The target is a metal-binding protein from Streptomycetaceae.

Target sequence: MNVNANRVRPRRGRLAAASAICALLAVTGCSSSSSGGSSSTTTPTSPPAGTASGAAARIVIKDFLFNPASLTVAPGTVVTVLNEDKTPHTATATDSKAFDTGTIAGGKSATFKAPATAGNYSYICNIHQYMKGTLTVR

Starting binder sequence: DRYERVARRLERLFERIKRILRRRLRNDEFVIKELNIIEGPEGYHGLRVLFRYLLEEHPNELKDMRSEYEEFKRVIKEYEEEKEKANQ

Backbone model:
């Protein structure tokens, strides 16, 4: 019998709350708003928000599927996961603590940072573990 | 009327597919638990995705179920089309 089955199903990382570490970032962001380089360089031209945003580094959950099923990003890319189902879902890496959005309520979104190490990262919805996707970091 | 017919057909397929999968894959505790949780209108999509996954994971146990899967997909699509018509 598959004793490891317990390991996979039930616990959607109650520790997912630990990812609240985002709080630390708020402090640094404000540092040198006065430092010149303000918008001049960032007007990041092809407005990265508009360009790199949803289209390039976005995963959409719809009808119990990750779209795209396979996404390629650079190391450290911030990936947005939008849940368009009414049912809650997660995007959780399967073989390591590489990333985990935690529970994304219906209609909401969450983000995670792609791993720094290049490789293929299988991930699932921890609630519906037959929902599978692949994040390729290169 | 069409909507009602398609809805009942979808419900019967949904329950029949769950019953067959539960019987053939009874040794897979995760699958059994998931089949017990799947319900309601959004559950049709959940079962569709689970069924597709199981066809790939258990090809021998489900070798004769491909046509049932295709029928299920087709009926879900008809249901959604009829539901949209009814909302007009």
């Amino acid at each position: 019998m598959n004793v490891n089955a317990n390991r996979v199903r039930p616990r959607r990382g109650r520790l997912a709350a630990a990812s609240a570490i985002c709080a630390l970032l708020a402090v640094t962001g404000c540092s040198s708003s006065s430092s010149g380089g303000s918008s001049s360089t960032t007007t990041p031209t092809s407005p990265p928000a508009g360009t790199a945003s949803g289209a390039a580094a976005r995963i959409v959950i719809k009808d119990f599927l990750f779209n795209p099923a396979s996404l390629t990003v650079a190391p450290g890319t911030v990936v947005t996961v939008l849940n368009e189902d009414k049912t809650p879902h997660t995007a959780t890496a399967t073989d390591s603590k590489a990333f985990d959005t935690g529970t994304i309520a219906g209609g909401k979104s969450a983000t995670f940072k792609a791993p720094a190490t290049a490789g293929n990262y299988s991930y699932i919805c921890n609630i519906h573990q037959y929902m599978k996707g692949t994040l390729t970091v290169r | 009327d069409r909507y009602e017919r398609v809805a009942r057909r979808l419900e019967r397929l949904f329950e029949r597919i769950k019953r067959i999968l539960r019987r053939r894959l009874r040794n897979d505790e995760f699958v059994i638990k998931e089949l017990n949780i799947i319900e309601g209108p959004e559950g049709y999509h959940g079962l569709r995705v689970l069924f597709r996954y199981l066809l790939e994971e258990h090809p021998n146990e489900l070798k004769d179920m491909r046509s049932e899967y295709e029928e299920f997909k087709r009926v879900i699509k008809e249901y959604e089309e009829e539901k949209e018509k009814a909302n007009q």

All structures and mutation effects described here are computed, not measured in experiments.

## Candidate 1: E29Y/R48S/Y53E

E29Y/R48S/Y53E is predicted to bind worse, so the starting design remains the parent sequence. In the parent, binder Tyr53 rests against target Tyr130 and Lys132, Arg48 grazes target Asp63 and Leu65, and Glu29 has no lasting contact. The candidate has no reliable pose. Losing the aromatic ring is a plausible cause, but the three effects cannot be separated.

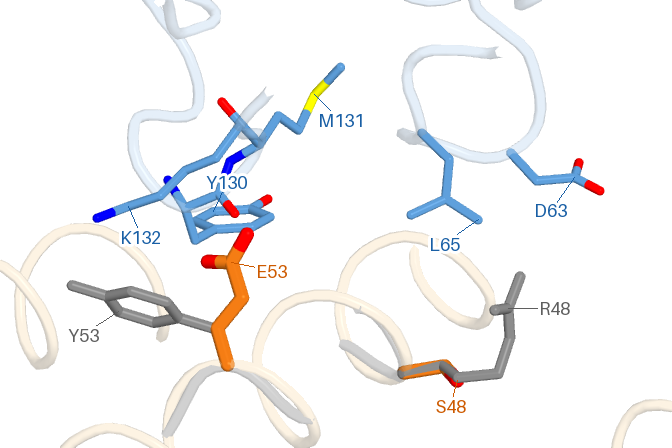
Y53E and R48S on the parent's pose near target Asp63, Leu65, Tyr130 and Lys132, with old side chains gray, new ones orange and target residues blue. These views use one predicted model apiece and draw its polar contacts as dashes; the discussion ignores those that don't recur across predictions.

## Candidate 2: H45Y

Predicted affinity increases with H45Y, which joins the parent sequence. Both side chains lie against target Asp63 from binder helix 3, and the pose shifts. The larger tyrosine ring may cover this part of the target loop better.

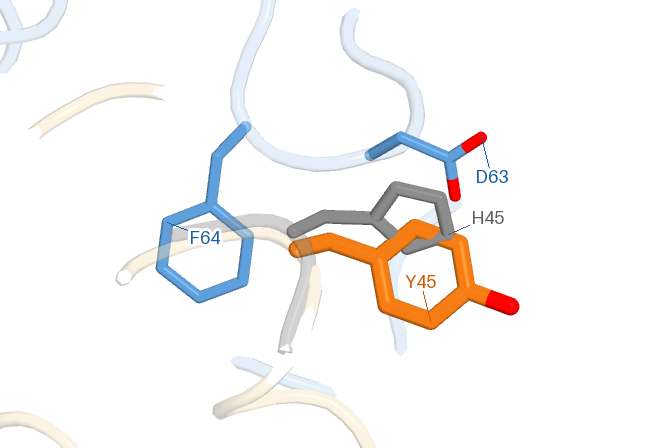
H45Y beside target Asp63 and Phe64, with the old binder overlaid on the new pose.

## Candidate 3: I37L/Y45A/Y53F

I37L/Y45A/Y53F is expected to be a much weaker binder and is dropped. In the parent, Ile37 skims target Ile127 and His128, while Tyr45 meets target Asp63 and Tyr53 meets target Tyr130 and Lys132. No dependable pose emerges for the candidate. Removing the ring at position 45 is the most drastic change, making it the leading suspect.

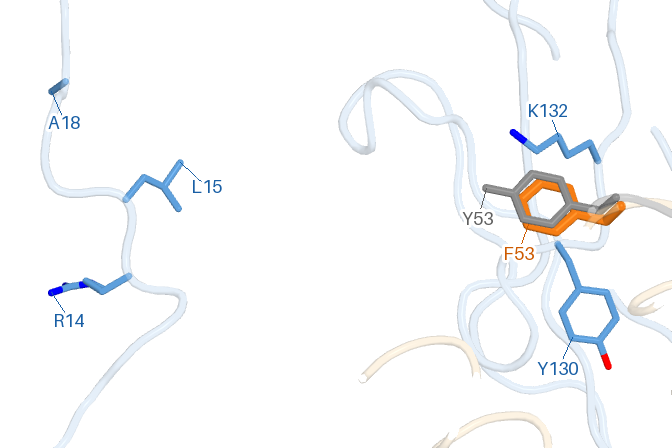
Y53F with target residues including Tyr130 and Lys132.

## Candidate 4: D28R/F30Y/E56H

D28R/F30Y/E56H underperforms in silico and is not kept. Binder Phe30 leans on target Gln129, whereas Tyr30 finds no stable partner in the shifted pose. Binder positions 28 and 56 have no consistent contact before or after, which points toward F30Y without isolating it.

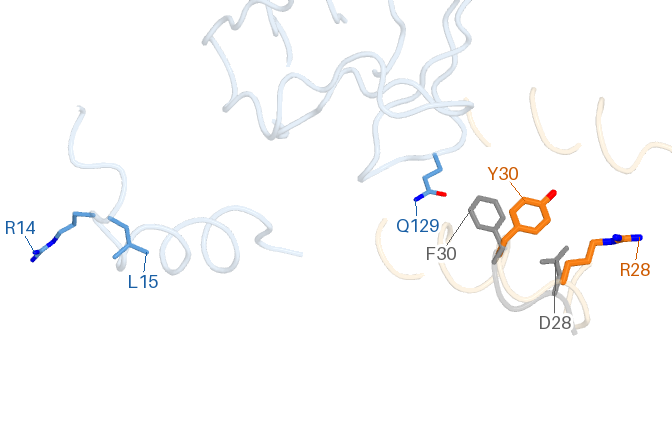
F30Y and D28R with target Arg14, Leu15 and Gln129.

## Candidate 5: L50F

With L50F, predicted affinity decreases sharply, so leucine stays. Either side chain contacts target Tyr130 from helix 3, but the binder shifts. The rigid, bulkier ring may fit poorly in a space that suits leucine.

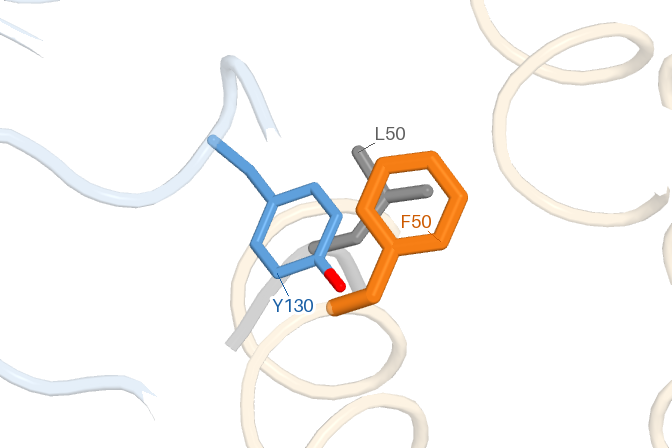
L50F beside target Tyr130.

## Candidate 6: E80K

E80K is predicted to bind more tightly and is carried forward. Glu80, on binder helix 4, holds a negative charge near target Asp63. Lysine forms a salt bridge with that aspartate as the pose adjusts, and turning repulsion into attraction probably explains the gain.

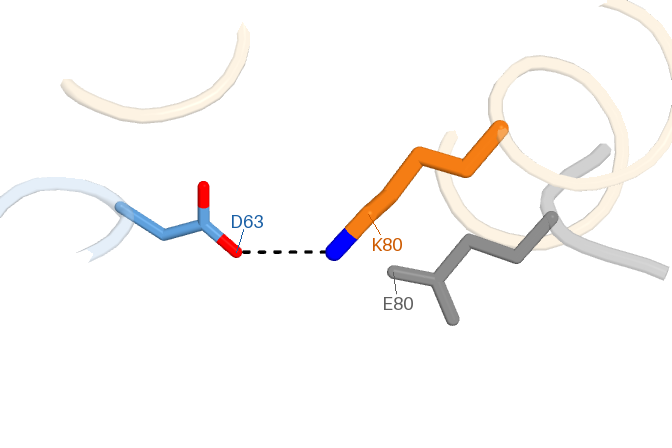
E80K beside target Asp63.

## Candidate 7: R52E

R52E is predicted to bind far worse and is discarded. Neither side chain at this helix 3 position steadily touches the target, yet the pose moves and binder Phe30 leaves target Gln129. Local contacts do not explain this. The charge reversal might act at longer range or disturb the binder itself.

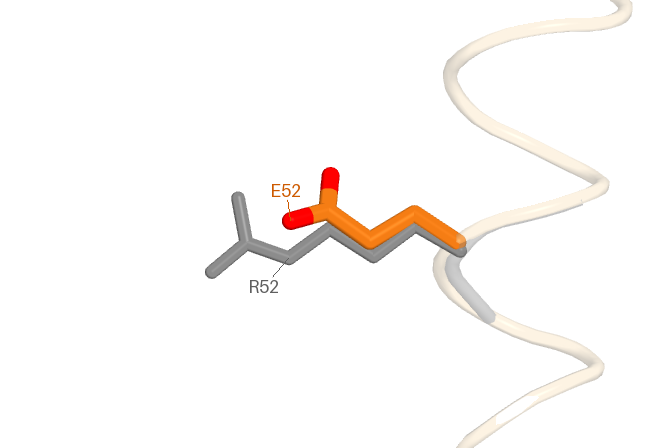
R52E with the old binder overlaid on the new pose and no target residue close enough to draw.

## Candidate 8: Y53F

Y53F alone leaves predicted affinity about unchanged, and the parent sequence keeps tyrosine. Despite a shift in pose, phenylalanine still lies against target Tyr130 and Lys132. The hydroxyl therefore seems dispensable, and Y53F is unlikely to explain the result for candidate 3 by itself.

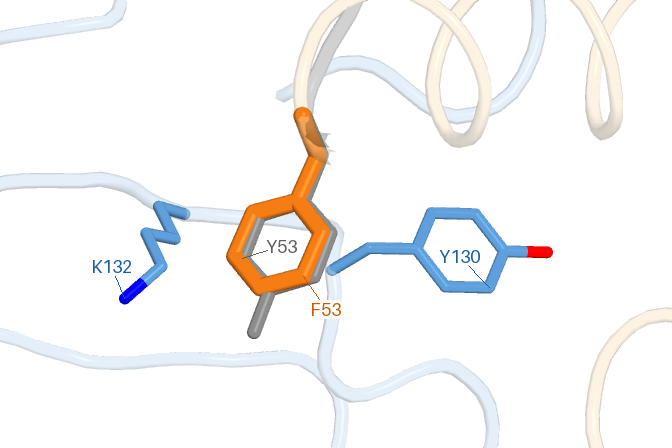
Y53F near target Tyr130 and Lys132, with the old binder overlaid on the new pose.

## Candidate 9: G46L/R52K/E56S

G46L/R52K/E56S is predicted to bind more weakly and is set aside. Binder Gly46 only brushes target Phe64 and Tyr130, while Leu46 presses on both; positions 52 and 56 still lack stable contacts.

The interface rearranges. Binder Phe30 trades target Gln129 for Tyr130, and binder Glu34 and Arg48 gain hydrogen bonds to target Tyr130 and the Asp63 backbone, respectively. However, binder Glu42 loses its packing against target Asp85 and Lys86. New contacts may not repay what they displace, though no single mutation can be blamed.

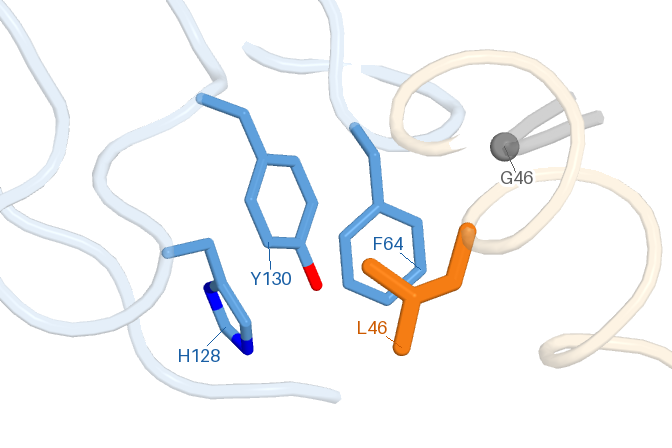
G46L among target Phe64, His128 and Tyr130.

## Candidate 10: Y45A

Y45A alone greatly underperforms in silico, so tyrosine stays. Alanine still touches target Asp63, but binder Glu42 loses its contact with target Asp85 and its hydrogen bond to the target Lys86 backbone. The ring may help seat this stretch of helix 3, and its removal could suffice to explain candidate 3.

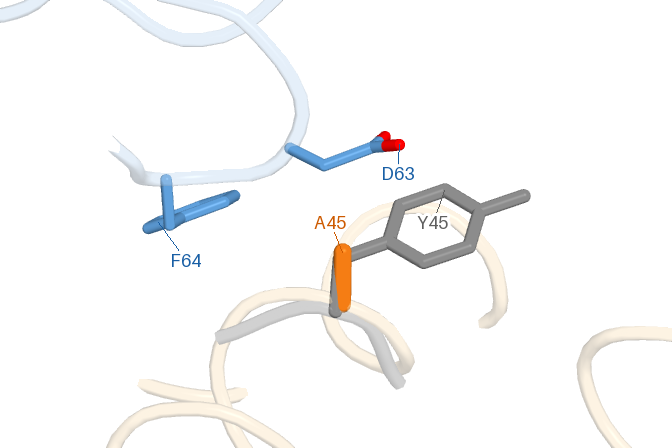
Y45A beside target Asp63 and Phe64.

## Candidate 11: E34M

Predicted affinity decreases steeply with E34M, which is not retained. Glu34, on binder helix 2, lies against target Tyr130, while the methionine candidate cannot be placed reliably. This site may need a polar group, although there are no new contacts to check that against.

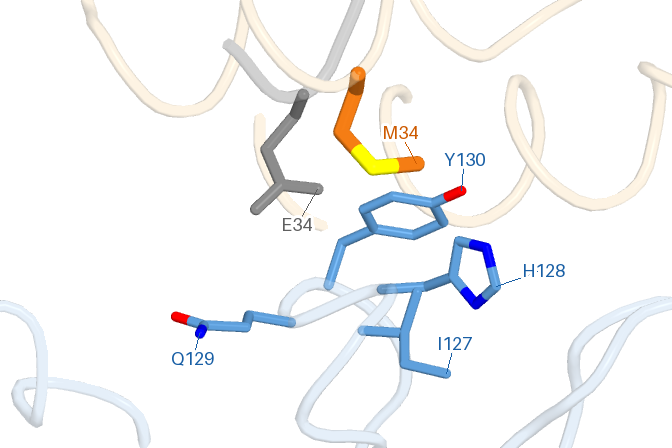
E34M on the parent's pose near target Ile127, His128, Gln129 and Tyr130.

## Candidate 12: E42K

E42K is expected to be a far weaker binder and is rejected. Binder Glu42 sits against target Asp85 and Lys86, and hydrogen-bonds to the target backbone at Lys86 and Thr87 and to the Thr87 side chain. The nearby negative Asp85 makes a charge reversal look attractive, but no trustworthy pose results. Lysine cannot accept hydrogen bonds, which probably outweighs any relief from repulsion.

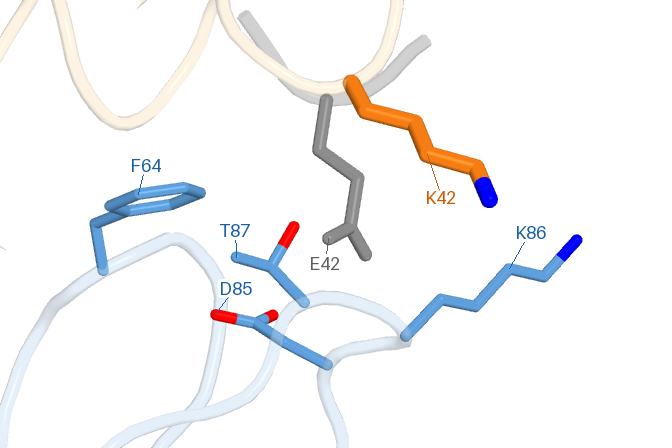
E42K on the parent's pose near target Phe64, Asp85, Lys86 and Thr87.

## Candidate 13: E42H

E42H is also predicted to bind much worse, leaving the parent sequence unchanged. In a shifted pose, histidine touches only target Lys86 and makes none of glutamate's hydrogen bonds. Both replacements suggest that this loop favors the reach and geometry of glutamate's carboxylate.

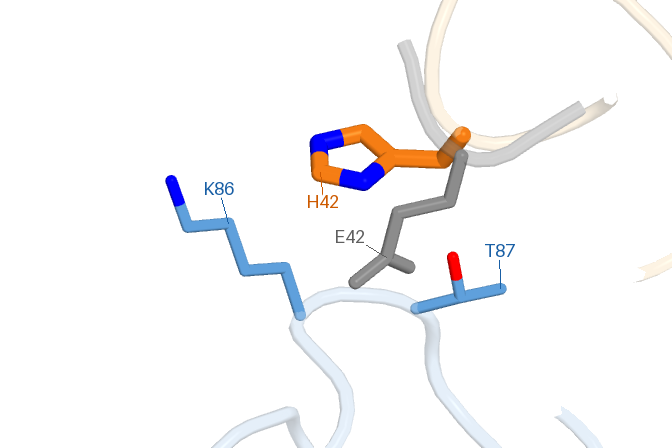
E42H near target Lys86 and Thr87, with the old binder overlaid on the new pose.

## Candidate 14: D28S/E29Q/E34Q

D28S/E29Q/E34Q strongly outperforms the parent sequence in silico and replaces it. Binder Gln34 keeps the contact with target Tyr130, adds one with His128 and hydrogen-bonds to the Ile127 backbone. As the pose shifts, binder Ile37 settles against target Ile127 and His128. Binder position 28 loses a glancing contact with target Arg9, and position 29 still has no regular partner.

Unlike glutamate or methionine, glutamine can donate a side-chain hydrogen bond to a backbone carbonyl. That makes E34Q a plausible contributor, but the gain belongs to the three mutations together.

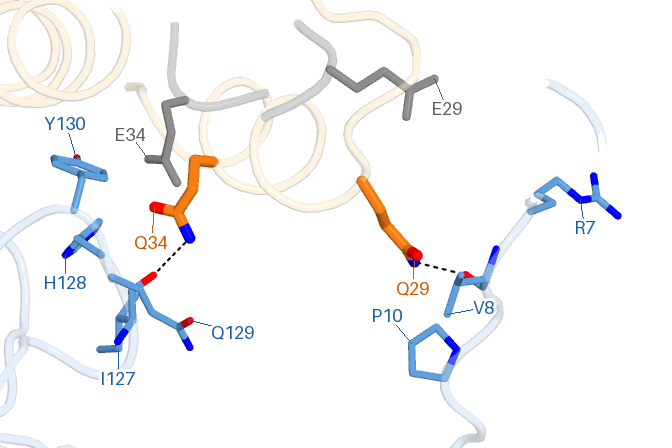
E34Q and E29Q with target residues including Ile127, His128 and Tyr130.

## Candidate 15: R48F

R48F is predicted to bind far more weakly and is dropped. Arg48, on binder helix 3, only grazes target Asp63, and phenylalanine has no lasting contact. The pose moves, and binder Glu42 loses its contact with target Asp85 and its bond to the Lys86 backbone. Arginine's charge may help orient the helix near the acidic target loop.

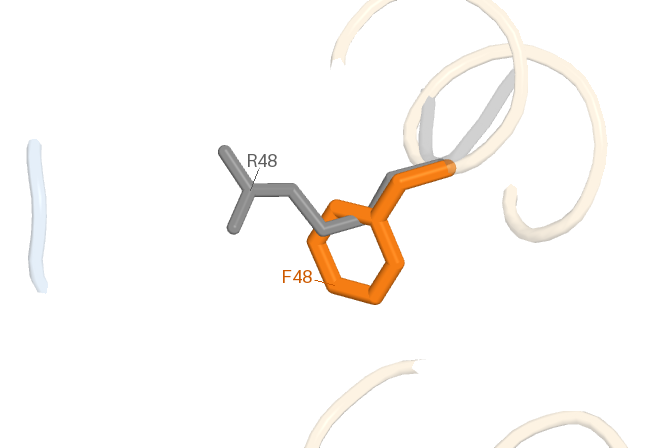
R48F with the old binder overlaid on the new pose and no target residue near enough to show.

## Candidate 16: G46N

With G46N, predicted affinity decreases greatly, so glycine stays. Asparagine meets target Phe64, but in the altered pose binder Phe30 leaves target Gln129 and binder Ile37 loses its packing against target Ile127 and His128. Together with candidate 9, this suggests that added bulk at position 46 displaces the binder.

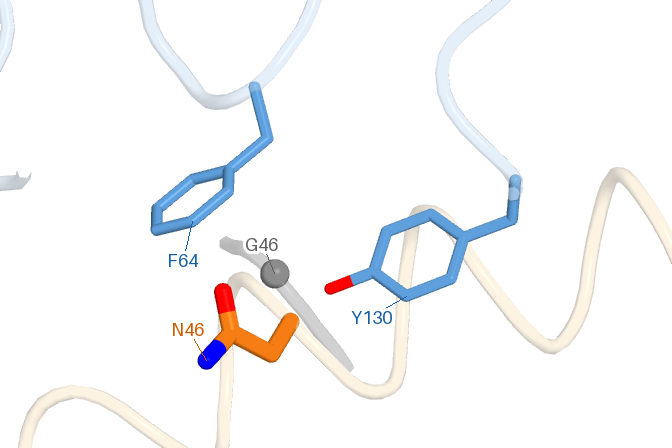
G46N beside target Phe64 and Tyr130.

## What the predictions favor

The best design is candidate 14, which carries D28S/E29Q/E34Q/H45Y/E80K and is predicted to bind far better than the start, with a confidently modelled interface.

Final binder sequence: DRYERVARRLERLFERIKRILRRRLRNSQFVIKQLNIIEGPEGYYGLRVLFRYLLEEHPNELKDMRSEYEEFKRVIKEYKEEKEKANQ

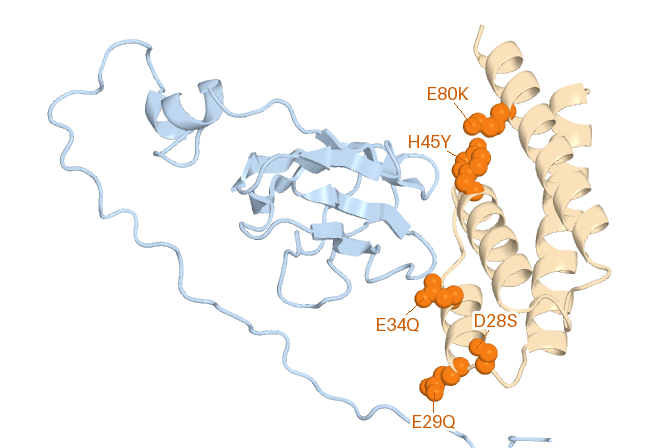
The final complex, with the target pale blue, the binder pale orange and side chains that differ from the start as orange spheres.

The predictions favor a hydrophobic center on binder helix 3. Val49 covers target Phe64, Leu65 and Tyr130, Leu50 also meets that tyrosine, and either Tyr or Phe at position 53 lies against target Tyr130 and Lys132. Binder Gly46 appears to allow this close approach.

Around that center, they favor binder Glu42 hydrogen-bonding to target Lys86 and Thr87, with a large aromatic at position 45 and a positive charge at position 80 beside target Asp63. On binder helix 2, hydrophobic Phe30 and Ile37 flank the Gln34 amide along the target loop from Ile127 to Tyr130.

In the binder, they disfavor bulk at position 46, phenylalanine at 48 or 50, alanine at 45, methionine at 34, glutamate at 52 and loss of the carboxylate at 42. Binder Arg48 and Arg52 are worth keeping despite making little direct contact.